The target is bacterial ribonuclease H: MDDSTITVYTDGACSGNPGPGGWGWAVAPDGEPHGSGGDDRTTNQRMELQAVLEALRALGVGSEAGHVEVVSDSTYVVNCFRDGWWKNWRRNGWKNSKKQPVANADIWEPLVDLVESGDVTFRWVKGHSGDPMNDRVDALAVAAVPAK

The starting minibinder is: QELPSIEERLRAAIEENRRLLEELRRAMERSGGGGPPFDSLAEYSQQIREQLRRRLAEATTAQEAYSFLQDQLEELEAHQDHLQHQLEEAQ

Predicted complex (target, then binder):
Amino acid sequence: MDDSTITVYTDGACSGNPGPGGWGWAVAPDGEPHGSGGDDRTTNQRMELQAVLEALRALGVGSEAGHVEVVSDSTYVVNCFRDGWWKNWRRNGWKNSKKQPVANADIWEPLVDLVESGDVTFRWVKGHSGDPMNDRVDALAVAAVPAK
Amino acid sequence: QELPSIEERLRAAIEENRRLLEELRRAMERSGGGGPPFDSLAEYSQQIREQLRRRLAEATTAQEAYSFLQDQLEELEAHQDHLQHQLEEAQ
């Protein structure tokens, strides 16, 4: 229709936690455009976040993009935005209630800024449940994990 | 070794989250609040616990179990921080 929504699936993978990891994203339903990348030492939660950040950057959120729906199997990602965890983090200078840096703030900060600059919504999908697009981005993430 | 330690941290985090949810429930009832915002937080806490049980049952190695516990601990700590802020606002 006139308001095209881009639906992007994202996923992260890690061989060891911490360990080598990868992230992937792909636009439904055709899987294009897509992207992926690896990290020599990271965590599973960091790769879930990185996948979303990279997807939103590539799709021009906050600039060219209209509405983008992110589909993720990460409750960590989805519930932050559903329940607004980031609002207090940002207000408190990215420190938690124990006055320590928010875990993964280095990825959360740019991600939150980007989401807030654009028109982004989130939908949860159960991982490994036969969704072809979720399977596709899982494969992209896994393939991007560095060898060794 | 590391698995028993992280299990203890996770158990403590779950207990603290349950405590904060109960305090929040009471605070919101006193102010005439409650309902959908609290229900959403309680549902999420239940979702985390169910996800943990499922993933631990699926783990085939100690390393897999450790990985799932690490993920859940990080997520619970973020949720706990959110609950703490909600409670402060309700008081």

All structures and outcomes here are computed predictions, and none rests on measured binding.

## Step 1: Y44E/Q63N/E75H/A78E

The starting design is our reference, the best design so far. Its Y44, on helix 2, rests against target N79 and W85. On helix 3, E75 hydrogen-bonds to target T75 and the Y76 backbone, A78 nestles against target W85 and W89, and Q63 has no lasting partner.

Predicted affinity is severely compromised, and no reliable binding arrangement emerges. Losing E75's carboxylate and pushing a charge against the tryptophans are both plausible causes.

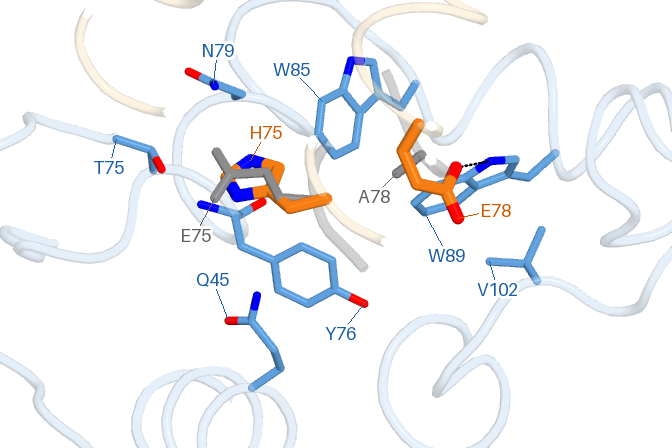
Binder E75H and A78E near target T75, Y76, W85 and W89, with old side chains gray, new ones orange and target residues blue. Throughout, dashed lines are the polar contacts of just the one model drawn; the discussion ignores those that don't recur across predictions.

## Step 2: L41F/Q70H/E74H

Binder L41 and Q70 only graze target D83 and N17, respectively, while E74 lies against target Q45 and hydrogen-bonds to N104.

When these replacements enter the reference, predicted binding is greatly weakened. The binder cannot be placed with confidence, perhaps because histidine cannot reproduce glutamate's bond to target N104.

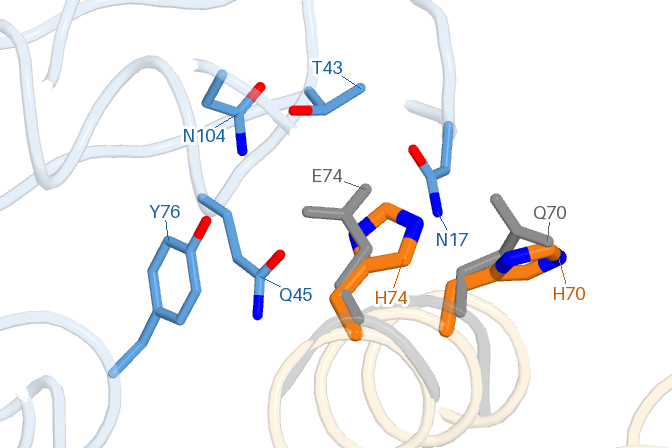
Binder E74H and Q70H near target N17, Q45 and N104.

## Step 3: Y44V/Y66M/E74V/A78E

This step revisits binder Y44, E74 and A78, whose target partners include N79, N104 and W89, respectively. It also replaces Y66, which brushes target N17.

Applied to the reference, the set is predicted to disfavor binding. V44 keeps only target N79, M66 has no steady partner, and V74 touches target Q45 and Y76 without bonding to N104. E78 hydrogen-bonds to target W89 while binder D81 loses that bond, suggesting that the new acid merely displaces an existing interaction.

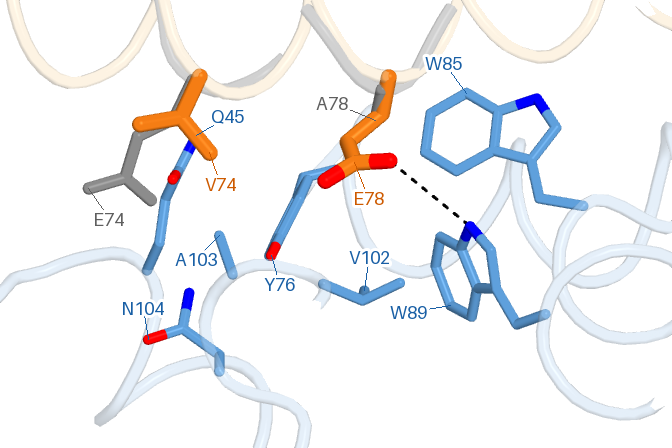
Binder A78E and E74V near target Q45, W85, W89 and N104.

## Step 4: A78I/H85L/Q86D

Binder A78 meets the target's tryptophan pair, H85 hydrogen-bonds to target N92, and Q86 skims target N88.

In this model, the binder appears worse at binding. I78 contacts target Y76 and W85 but not W89, and L85 keeps target N88 and S97 but cannot bond to N92. Binder Y44 also loses its contacts, so extra bulk at 78 may shift how the binder sits.

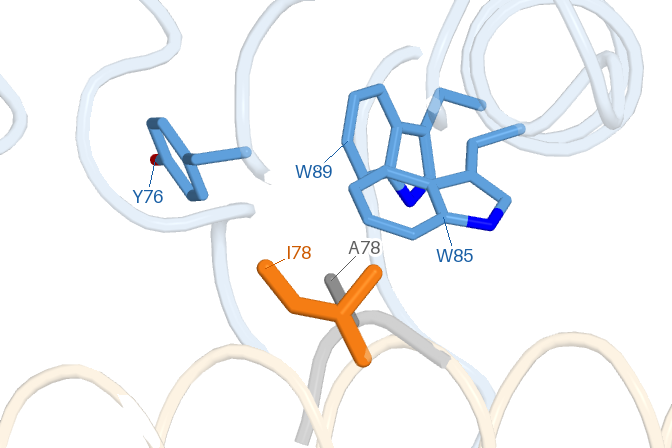
Binder A78I beside target Y76, W85 and W89.

## Step 5: S40E/Y44S/D81E

Binder S40, in a loop, hydrogen-bonds to target R82, and Y44 leans on target N79 and W85. D81 bonds to target W89 and S97 and touches N96.

Computed affinity is compromised. S44 finds hydrogen bonds to target R82 and D83, but E40 brings a like charge close to that aspartate. E81 holds only target S97, hinting that the shorter aspartate fits better.

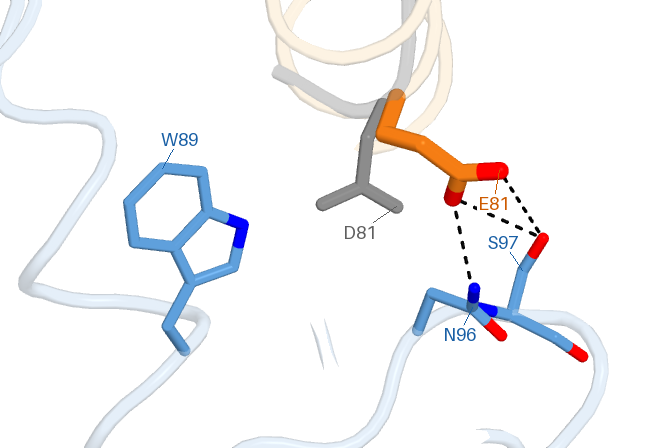
Binder D81E beside target W89, N96 and S97.

## Step 6: L10V/Y44F/E89D

Binder L10, on helix 1, has no regular target contact. Y44 sits against target N79 and W85, and E89 lightly touches target N88 and R91.

With these replacements, predicted binding improves, and this design becomes the reference. F44 keeps an aromatic ring against target N79, D89 grazes target R91, and V10 stays out of contact. These contacts do not explain the gain.

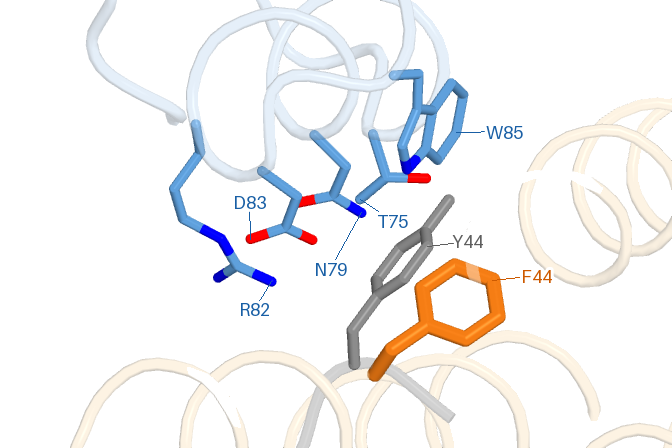
Binder Y44F near target N79, D83 and W85.

## Step 7: S40F/D71H/E75Q/H85D

All the replaced residues make hydrogen bonds in the new reference: S40 to target D83, D71 to target N17, N44 and Q45, E75 to target T75, Y76 and N79, and H85 to target N92.

The combination strongly disfavors predicted binding, leaving no trustworthy complex. Disturbing so much of the polar network probably matters, though no single replacement can be blamed.

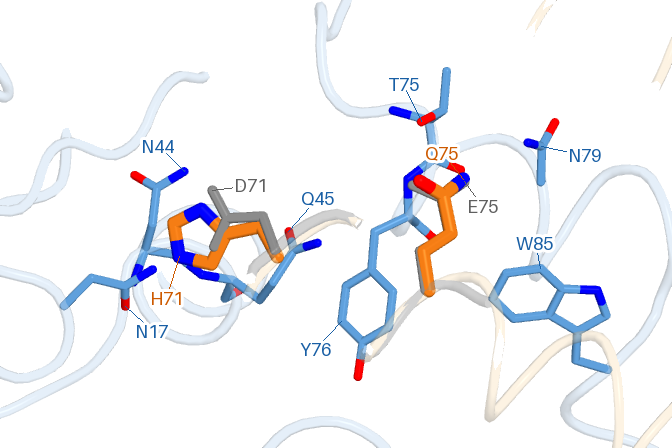
Binder D71H and E75Q, laid onto the reference's pose, near target N17, N44, T75 and N79.

## Step 8: E43Y/S67D/E75K

Binder E43 has no steady partner, S67 hydrogen-bonds to target N17, and E75 engages target T75, Y76 and N79.

The modelled binder appears far worse at binding and finds no dependable position. Lysine reverses the charge at 75 and cannot accept hydrogen bonds as glutamate does, a likely cost to which S67D may add.

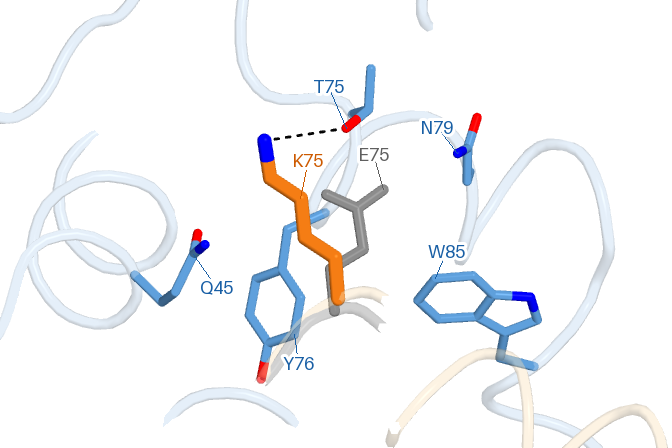
Binder E75K near target T75, Y76 and N79.

## Step 9: L41V/Q47H/H82F

Binder L41 now makes no lasting contact, and Q47 brushes target N79. H82 lies against target D83 and W85, hydrogen-bonding to the D83 backbone.

Predicted affinity is essentially unaltered, so the reference stays. F82 loses the hydrogen bond but keeps target W85, which binder H79 now touches too. Ring packing may offset the lost polar contact.

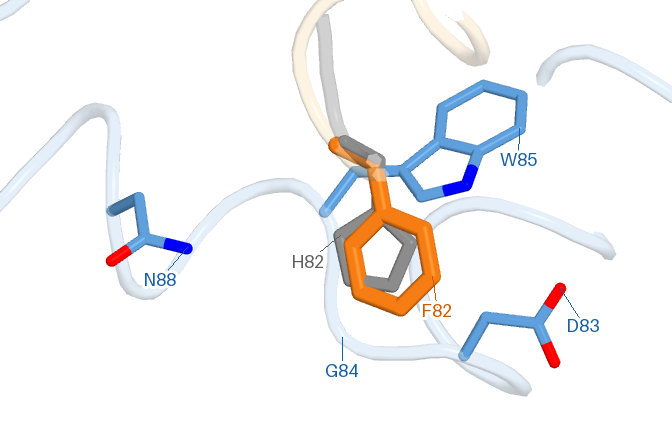
Binder H82F near target D83, W85 and N88.

## Step 10: E43A/Q47L/R54E/Q70A

Binder R54, on helix 2, sits near the similarly positive target K126. Q47 and Q70 skim target N79 and N17, respectively, and E43 has no partner.

When these replacements are introduced, computed binding is left about the same, and none is kept. E54 removes the like-charge pairing but forms no steady contact here. The other positions seem to have had little to lose.

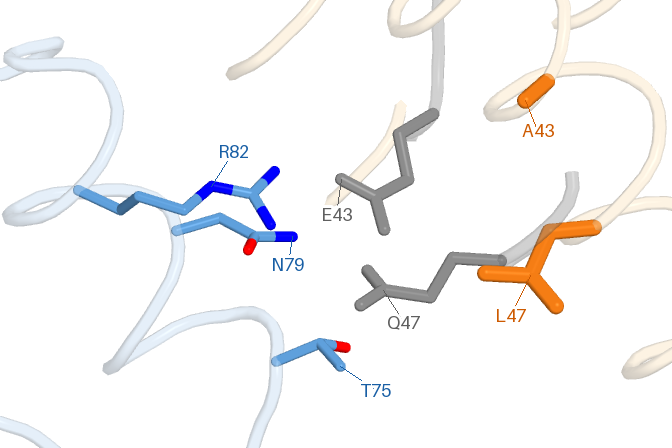
Binder Q47L and E43A near target T75, N79 and R82.

## Step 11: Q47T/Q51E/E74K

Binder Q47 grazes target N79, Q51 hydrogen-bonds to target T75, and E74 engages target Q45 and N104.

Applied to the reference, this set is expected to disfavor binding heavily. No convincing complex forms. Charge reversal at 74 is a natural suspect, since designs with histidine or valine there also lost ground.

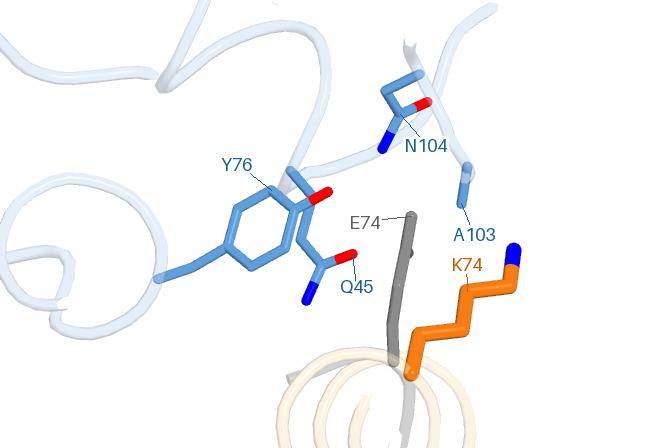
Binder E74K near target Q45, Y76 and N104.

## Step 12: E43V/Q51M/A78D

Binder E43 is free of steady contacts, Q51 bonds to target T75, and A78 tucks against target W85 and W89.

In the model, the binder comes out much worse, with no settled placement. Burying aspartate's charge against aromatic rings is probably costly, and methionine also gives up the polar group at 51.

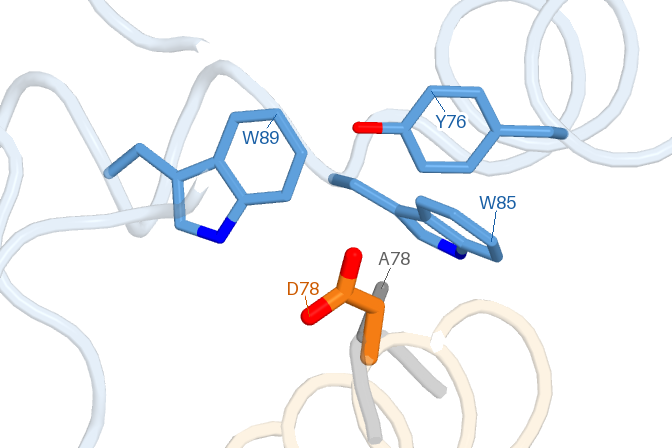
Binder A78D beside target Y76, W85 and W89.

## Step 13: L41F/F44W/Q86H

Binder F44 rests on target N79, Q86 just reaches target N88, and L41 has no regular partner.

Predicted affinity falls. W44 trades target N79 for packing and a hydrogen bond with D83, while binder Q51 loses its bond to target T75. Contacts at 41 and 86 are unchanged. The larger ring may nudge helix 2 out of place.

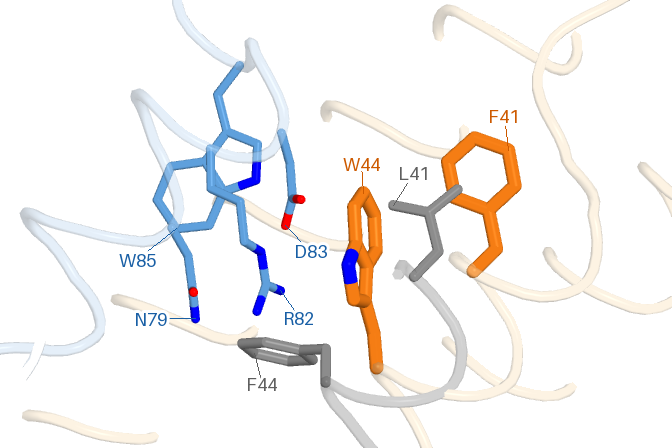
Binder F44W and L41F near target N79, R82 and D83.

## Step 14: R18A/L41Q/R54E/F68V

Binder R18, L41 and F68 make no persistent target contacts, while R54 lies close to the positive target K126.

With this set introduced, predicted binding improves, and the design becomes the reference. E54 forms a salt bridge with target K126, and binder S67 adds packing against target N17. Turning repulsion into attraction plausibly helps, but R54E gave neither bridge nor net gain in step 10, so the accompanying replacements seem to matter.

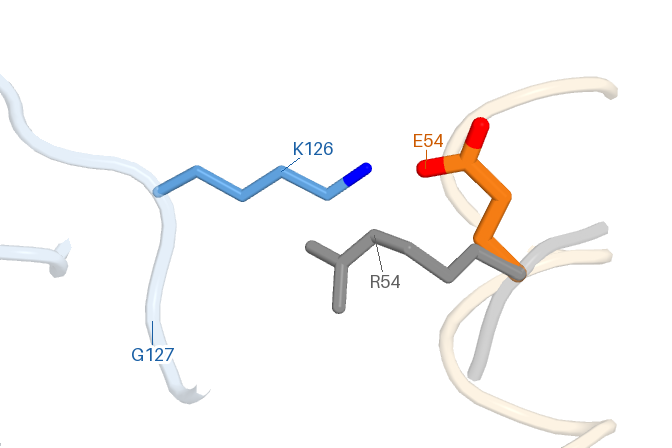
Binder R54E near target K126 and G127.

## Step 15: E75F/A78F/H79M/H82N

Binder E75 hydrogen-bonds to target T75 and N79. A78, H79 and H82 gather around target W85, with H82 also bonding to the target's D83 backbone.

These replacements strongly disfavor computed binding, and the binder's position becomes uncertain. The phenylalanines probably crowd a close-fitting surface while removing E75's hydrogen bonds.

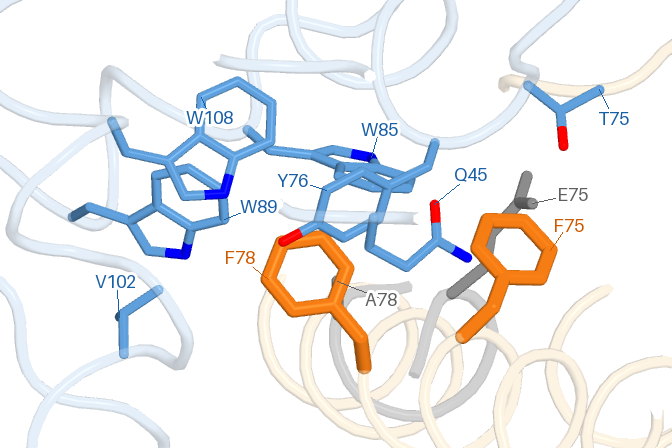
Binder A78F and E75F near target T75, Y76, W85 and W89.

## Step 16: E58D/D71H/D81A/H82D

Binder E58 brushes target H128. D71 bonds to target N17, N44 and Q45, D81 to target W89 and S97, and H82 to the target's D83 backbone.

In this model, the binder appears far worse at binding, with no credible docked arrangement. Losing both aspartates likely loosens helix 3, and D82 may be repelled by target D83.

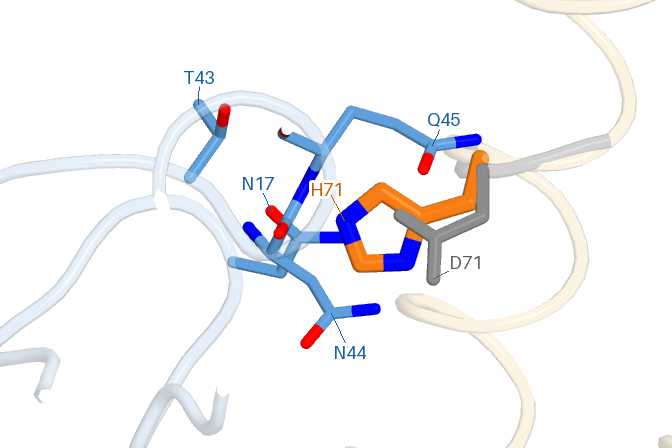
Binder D71H, laid onto the reference's pose, near target N17, N44 and Q45.

## What this target wants

The best design comes from step 14 and carries L10V/R18A/L41Q/Y44F/R54E/F68V/E89D. It is predicted to bind better than the start, with a confidently modelled interface.

Its sequence is: QELPSIEERVRAAIEENARLLEELRRAMERSGGGGPPFDSQAEFSQQIREQLRERLAEATTAQEAYSVLQDQLEELEAHQDHLQHQLEDAQ

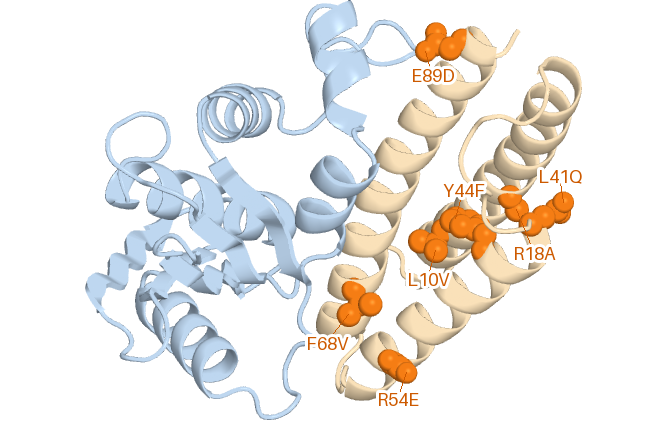
The final complex, with the target pale blue, the binder pale orange and side chains that differ from the start as orange spheres.

Because replacements always came in groups, lessons about single positions are inferences. The predictions favor an interface carried by binder helix 3, with acids that accept hydrogen bonds: D71 for target N17 and N44, E74 for target N104, E75 for target T75 and N79, and D81 for target W89 and S97. They also favor a small, nonpolar A78 against the target's tryptophans, and polar S67 and H85 for target N17 and N92. At binder position 82, either histidine or phenylalanine appears acceptable against target W85.

Around this core, the favored design has phenylalanine at 44, and its E54 and D89 form salt bridges with target K126 and R91. Binder positions 43, 47 and 70 appear to tolerate some change. The predictions argue against adding bulk or charge at 78, lengthening or removing the acid at 81, and giving up the acids at 71, 74 and 75.